A helical surface that mixes greasy and charged side chains sets a binder two tasks at once. Leucines, valines and aromatic rings need to be covered by something equally water-shy, while the acids scattered among them need a positive or polar partner. The target here is Avd, the diversity-generating retroelement protein from bacteria, and the binder is a nanobody that reaches it with its three variable loops, CDR1, CDR2 and CDR3. Structures and binding outcomes alike are computed here, not measured at the bench.

Target, Avd: MPQNEDILTLSYDFLKSLVPILSKFPRDQKFLLADRMQTLTHDILDDFIGAYYTKDKAEKIARLKPANVKLERLRFAVRLSHDLKLLSNQHYGVISRKINEMGGSLGNWLKFLEGKMSSR
Starting nanobody: QVQLVESGGGLVQAGGSLKVSCAASGRPLFMYAVAWFRQAPGKEREFVSGINVGDTTKYADSVKGRFTISRDNTKNTVSLQMDSLKPEDTAVYYCAASKFFARVISSPDGADYWGQGTQVTVSS

Here is the predicted structure of the unmutated complex.
């Protein structure tokens, strides 16, 4: 398995990095995107923590597959926030790169657990 | 889900100090915005103080300069140090938490989880 602490550290740092960015979203009807991004990010980190501390392989997979779906929903929410001018080009780039890193680490973890990423 | 338990309430003389704490089980509080609310008999629950995940804080005007909110991630707690207490601070103090980690919770409808409350009584 790739380093589990790396995905937890990356995800926690990602969550904290969103605080100043999302705090600046306007409070009108666009505010729902900030709430959506917060809920998705929070629940993704919660899934990673749960899978990290679960010993059973099948249980780890069952926790991690929904996290993959949540990451894709988060990508969409981030893109929509950028298209609506709620994120600068710089913030969009940084956030997108961090989501890609999280997605890559999650994907490798699932491949390892499912036996698709054997040692070569 | 997160379970919140308040402690540290009690009876104190006006001008005194008291520290109330909110402990969490089931989930780490470092991922939650946390706030303190209070409710005196016959009154609506009112905002006292809040702290987000980035440690941005907010205080009700009536407690500014007297109350301090703090987070201790090692103990998985959020505490409210209450100095220069007045009889009007008498209330049940509630801890609240929200998944909206970037906000400072400032109204009851912004909270997802609540503790059971701890009584603070300030005698004159």
């Amino acid at each position: 398995m790739p380093q589990n602490e790396d995905i937890l550290t990356l995800s926690y740092d990602f969550l904290k990095s969103l605080v100043p960015i999302l705090s600046k979203f306007p409070r009108d009807q666009k505010f729902l995107l900030a709430d959506r991004m917060q809920t998705l990010t929070h629940d993704i980190l919660d899934d990673f923590i749960g899978a990290y501390y679960t010993k059973d392989k099948a249980e780890k997979i069952a926790r991690l597959k929904p996290a993959n779906v949540k990451l894709e929903r988060l990508r969409f929410a981030v893109r929509l926030s950028h298209d609506l001018k709620l994120l600068s080009n710089q913030h969009y780039g940084v956030i997108s790169r961090k989501i890609n890193e999280m997605g890559g680490s999650l994907g490798n973890w699932l491949k390892f657990l499912e036996g698709k990423m054997s040692s070569r | 889900q997160v379970q919140l338990v308040e402690s540290g309430g009690g009876l104190v003389q006006a001008g005194g100090s008291l520290k109330v704490s909110c402990a969490a089980s089931g989930r780490p509080l470092f991922m939650y915005a946390v706030a303190w609310f209070r409710q005196a008999p016959g009154k609506e629950r009112e905002f006292v103080s809040g702290i987000n995940v980035g440690d941005t804080t907010k205080y009700a005007d009536s407690v500014k300069g007297r109350f301090t909110i703090s987070r201790d991630n090692t103990k998985n707690t959020v505490s409210l140090q209450m100095d220069s207490l007045k009889p009007e601070d008498t209330a049940v103090y509630y801890c609240a938490a929200s998944k909206f980690f970037a906000r400072v919770i400032s109204s009851p409808d912004g909270a997802d989880y609540w503790g059971q409350g701890t009584q603070v009584t300030v005698s004159s």

Residues are numbered sequentially along each chain. In the starting model, binder Phe101 in CDR3 covers target Leu15, Leu18 and Val19. Three binder charges pair with target acids: Arg27 with Asp46, Lys99 with Asp43, and Arg103 with Asp35. Each candidate below is compared with the parent, the best design so far.

Would G54Y help or hurt the interaction with the target?
Prediction: hurt, and severely; the parent stays. Gly54 in CDR2 only grazes target Val19. The model cannot place Tyr54 with any confidence. A likely reason is size: a large ring replaces a residue with no side chain.

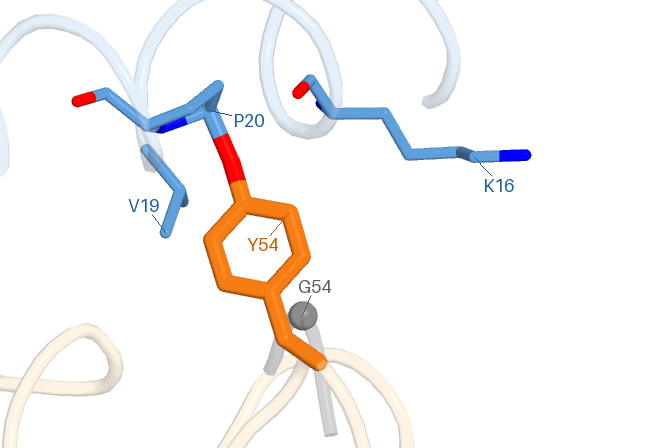
G54Y in CDR2, old side chain gray and new one orange, with target Lys16, Val19 and Pro20 in blue. Each close-up shows one of several predicted models, with close polar atoms joined by dashes; the text goes by what most predictions agree on, which may be fewer bonds.

How does M31F/N52R alter the way the binder recognises the target?
Prediction: recognition is about unchanged, so the parent stays. In CDR1, Met31 touches target His42, Leu45 and Asp46; Phe31 turns to Ser11, Tyr12, Leu15, Leu45 and Ile49. In CDR2, Arg52 lies against Val19, which Asn52 hardly reached. Against these gains, binder Lys99 loses its salt bridge with Asp43 and Arg27 loses its packing on Asp46. Gains and losses may roughly cancel.

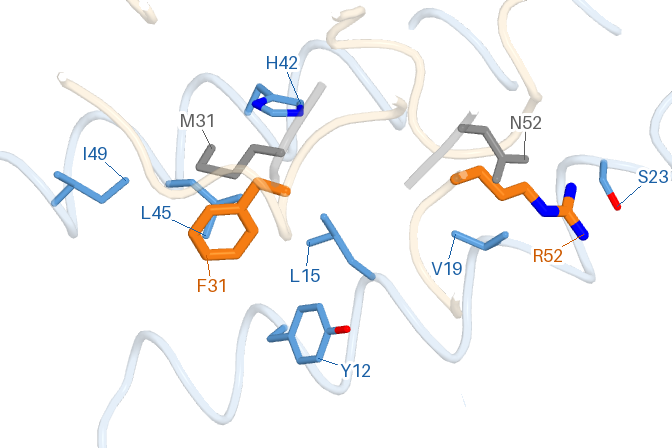
M31F/N52R beside target Tyr12, Leu15, Val19, His42, Leu45 and Ile49.

Is F101I likely to make the binder stickier toward the target?
Prediction: no, far less sticky; the parent is kept. Phe101 sits in CDR3 against target Leu15, Leu18, Val19, Gln38 and Thr41, and its backbone hydrogen-bonds to Gln38. With Ile101 the model finds no dependable placement. Isoleucine is still greasy, so the missing aromatic ring is the probable problem.

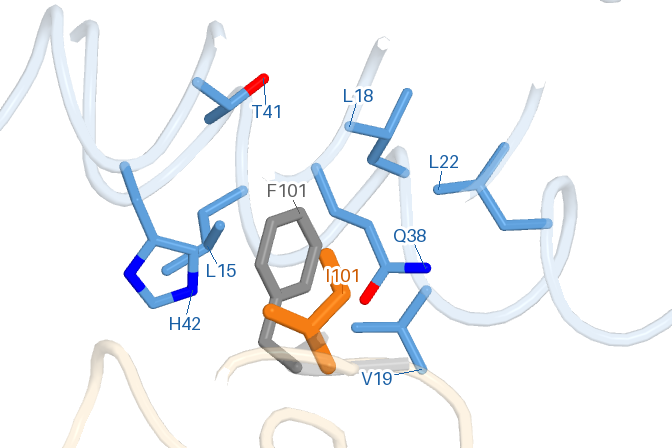
F101I in CDR3, near target Leu15, Leu18, Val19, Gln38 and Thr41.

Does the F30D/F100W substitution tend to improve or spoil binding to the target?
Prediction: it tends to spoil it, by a wide margin, and the parent stands. Phe30 in CDR1 rests on target Tyr12, and Phe100 in CDR3 on Asp35 and Gln38. Neither new side chain gets a trustworthy position. Putting a charged aspartate where a ring met a ring looks unfavorable, but the pair was tried together, so the blame cannot be divided.

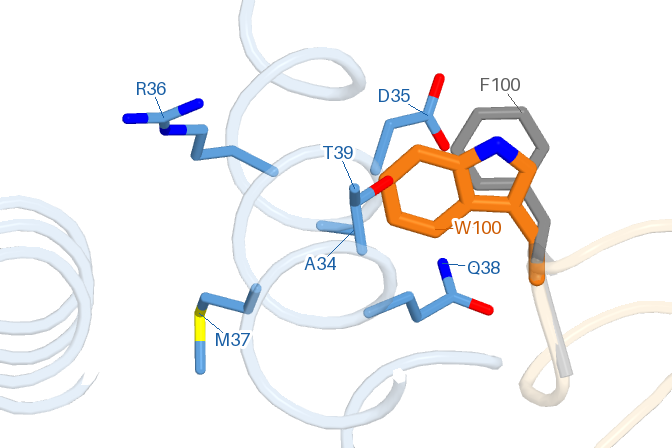
F100W laid onto the earlier design's pose, near target Asp35, Gln38 and Thr39.

Would M31I help or hurt the interaction with the target?
Prediction: help, plainly; this candidate becomes the parent. Ile31 keeps the contacts with target His42, Leu45 and Asp46 and adds Leu15. Nearby, binder Pro28 now meets Ile49, and Phe101 meets His42. The gain probably comes from a compact, greasy side chain suiting this largely greasy patch.

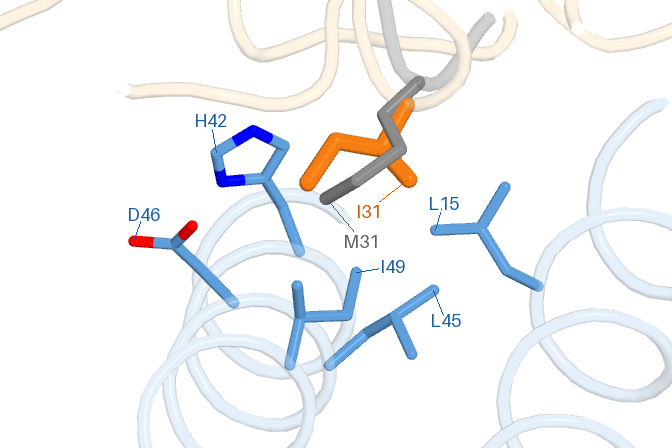
M31I in CDR1, with target Leu15, His42, Leu45, Asp46 and Ile49.

How does F30Y alter the way the binder recognises the target?
Prediction: recognition is about unchanged, and the parent remains. Phe30 touches target Tyr12 and Ile49; Tyr30 keeps Tyr12 but gives up Ile49. The retained aromatic ring may be what matters most here.

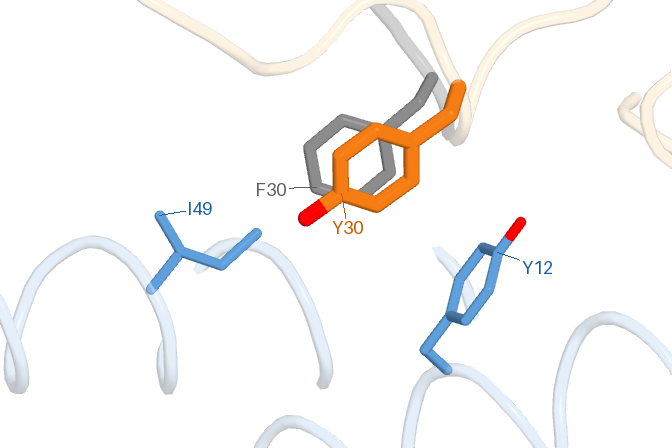
F30Y in CDR1, facing target Tyr12 and Ile49.

Is R27Q/G54Y likely to make the binder stickier toward the target?
Prediction: no, much less sticky; the parent is unchanged. Arg27 in CDR1 forms a salt bridge with target Asp46, which neutral glutamine cannot do. Neither Gln27 nor Tyr54 is placed reliably. G54Y also fared very badly alone, in the starting design, so this candidate says little about R27Q itself.

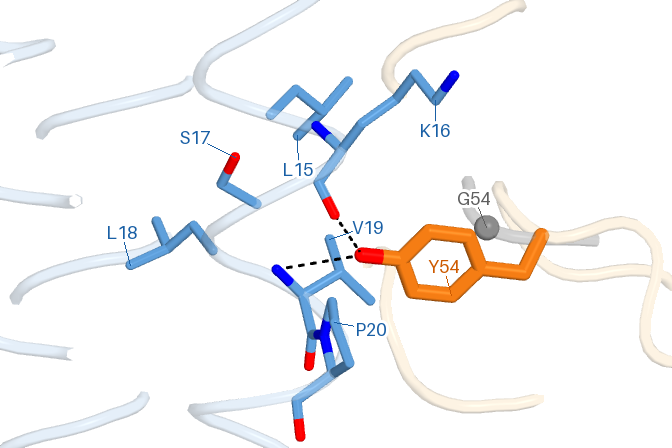
G54Y in CDR2, near target Leu15, Lys16, Leu18, Val19 and Pro20.

Does the Y32R/F100Q substitution tend to improve or spoil binding to the target?
Prediction: it tends to spoil it badly, so the parent holds. Tyr32 in CDR1 lies on target His42, and Phe100 on Asp35 and Gln38. Both replacements trade an aromatic ring for a polar chain, and the model is unsure where either goes. Losing both rings is a plausible cause, though the two effects cannot be separated.

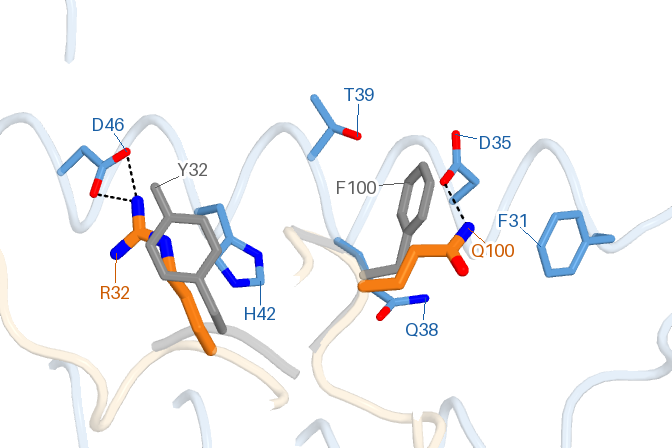
Y32R/F100Q, with target Phe31, Asp35, Gln38, Thr39, His42 and Asp46.

Would G54V/F100Y help or hurt the interaction with the target?
Prediction: help, plainly; this candidate is the new parent. Val54 packs on target Lys16 and Val19, where Gly54 offered almost nothing. Tyr100 keeps Asp35 and Gln38 and adds Thr39, while binder Arg103 loses its packing on Phe31. The extra contact at both positions may explain the gain, but their shares are unknown.

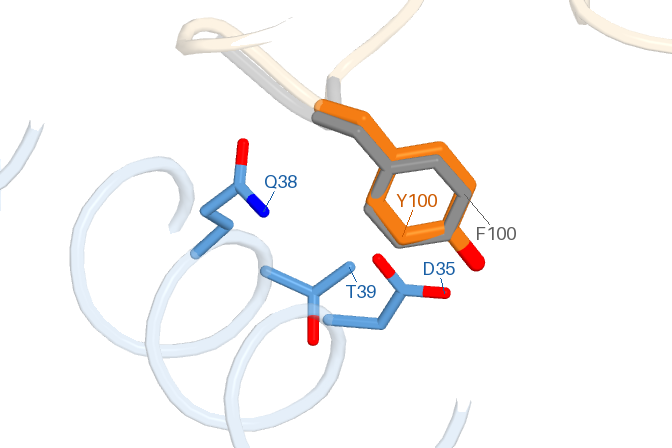
F100Y in CDR3, against target Asp35, Gln38 and Thr39.

How does K99Q alter the way the binder recognises the target?
Prediction: recognition worsens greatly, and the parent stays. Lys99 in CDR3 packs on target His42 and forms a salt bridge with Asp43. Gln99 still reaches His42, but the salt bridge is gone. Contacts also disappear elsewhere: Phe30 with Tyr12, Tyr100 with Thr39, and Phe101 with Leu18. The lost positive charge is the likeliest root.

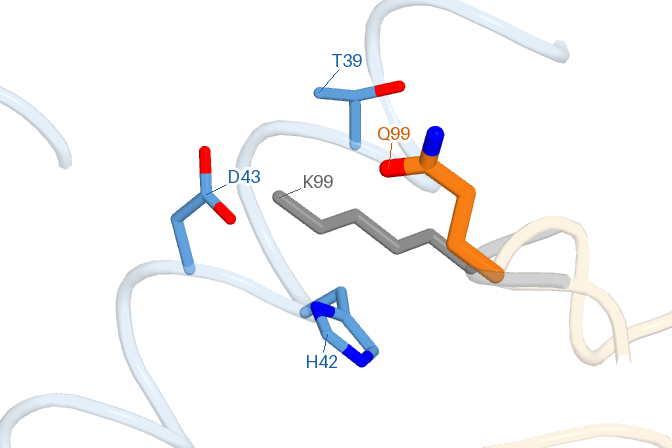
K99Q in CDR3, near target Thr39, His42 and Asp43.

Is I31W/Y100N likely to make the binder stickier toward the target?
Prediction: no, far less sticky; the parent carries on. Ile31 touches target Leu15, His42, Leu45 and Asp46, and Tyr100 touches Asp35, Gln38 and Thr39. Neither Trp31 nor Asn100 settles into a believable position. Tryptophan may be too large and asparagine too small, but the candidate does not show which matters more.

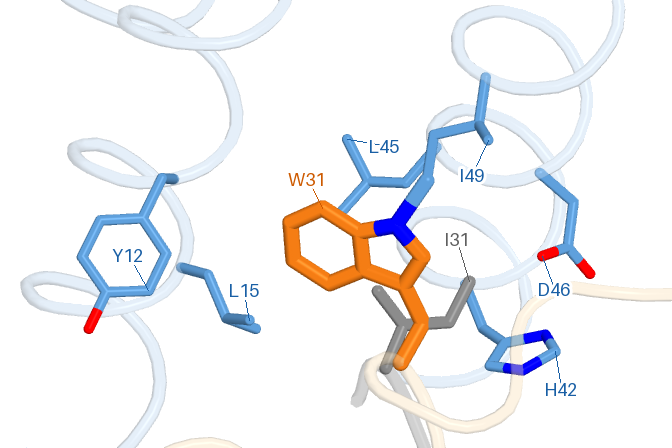
I31W in CDR1, with target Tyr12, Leu15, His42, Leu45, Asp46 and Ile49.

Does the R27S/D112H substitution tend to improve or spoil binding to the target?
Prediction: it tends to improve it, by a large margin, and this candidate becomes the parent. Ser27 exchanges the salt bridge with target Asp46 for a hydrogen bond to the same residue. Arg27 also sat near the target's Arg63, so relief from like charges may contribute. Position 112, in CDR3, has no steady target contact before or after, so the contacts cannot show what His112 does.

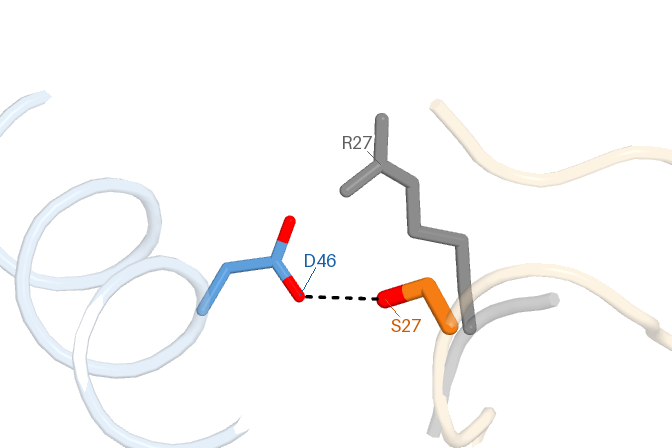
R27S in CDR1, beside target Asp46.

Would N52P help or hurt the interaction with the target?
Prediction: hurt, severely; the parent stays. Asn52 in CDR2 barely meets target Val19, and Pro52 has no steady contact. Elsewhere, Tyr100 loses Gln38 and Phe101 loses Leu18, while Phe101 gains His42 and Ala102 gains packing on Gln38. This mixed exchange does not explain so large a drop.

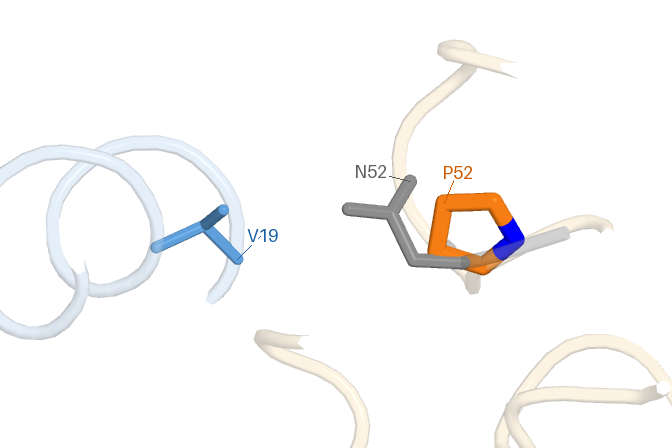
N52P in CDR2, near target Val19.

How does F101T alter the way the binder recognises the target?
Prediction: recognition worsens greatly, and the parent is retained. Phe101 covers target Leu15, Leu18, Val19, Gln38 and Thr41; Thr101 has no reliable placement. Threonine is small, partly polar and has no ring, so it probably cannot fill the same greasy space.

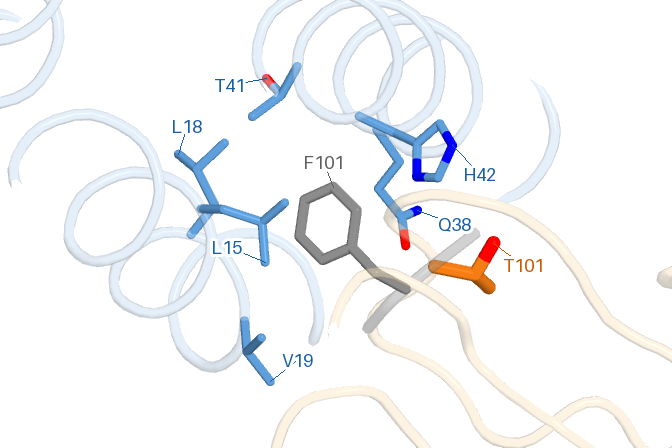
F101T laid onto the earlier design's pose, with target Leu15, Leu18, Val19, Gln38 and Thr41.

Is V53I/Y100I likely to make the binder stickier toward the target?
Prediction: no, less sticky, and the parent stands. In CDR2, Ile53 widens Val53's contact with target Leu15 to include Lys16 and Val19. In CDR3, Ile100 keeps only Asp35, dropping Gln38 and Thr39. The lost aromatic ring at 100 may outweigh the gain at 53, though the pair was not split.

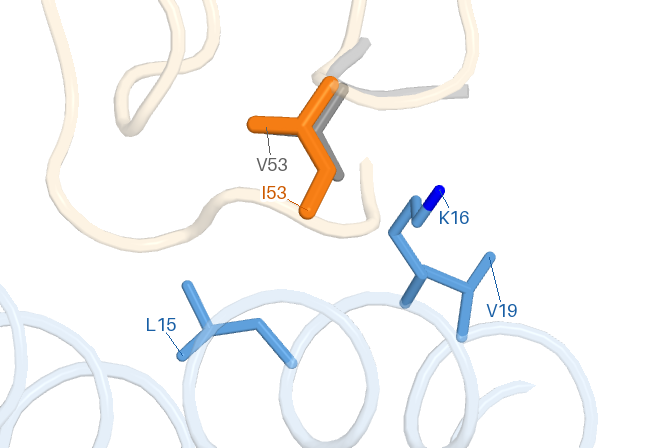
V53I in CDR2, near target Leu15, Lys16 and Val19.

The best design overall is therefore the R27S/D112H candidate, which also carries M31I and G54V/F100Y. It is predicted to bind far better than the starting nanobody, with a confidently modelled interface.

Final nanobody: QVQLVESGGGLVQAGGSLKVSCAASGSPLFIYAVAWFRQAPGKEREFVSGINVVDTTKYADSVKGRFTISRDNTKNTVSLQMDSLKPEDTAVYYCAASKYFARVISSPDGAHYWGQGTQVTVSS

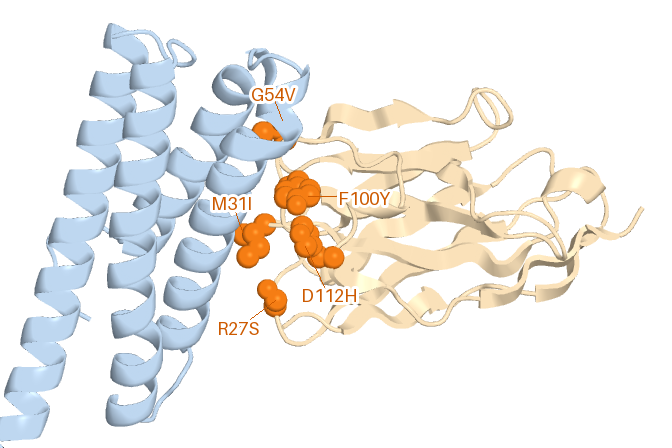
The whole final complex, target pale blue and binder pale orange, with the changed side chains as orange spheres.

What does this target want from a binder? The predictions favor phenylalanine at 101, over target Leu15, Leu18 and Val19; isoleucine and threonine both fail there. They favor lysine at 99, facing Asp43. Position 31 suits a compact greasy side chain such as isoleucine, and position 30 accepts either phenylalanine or tyrosine against Tyr12. At 100, tyrosine sits in the best design, and every other replacement tried there came in a losing pair, so the case for it is suggestive only. Serine at 27 can meet Asp46 without a full charge, though its benefit is tied up with D112H. At 54, valine appears in a winning pair, while tyrosine is best avoided. Proline at 52 also looks unwise. In short, the predictions favor greasy and aromatic cover over the leucines and valines, a positive charge for Asp43, and restraint about bulk in CDR2.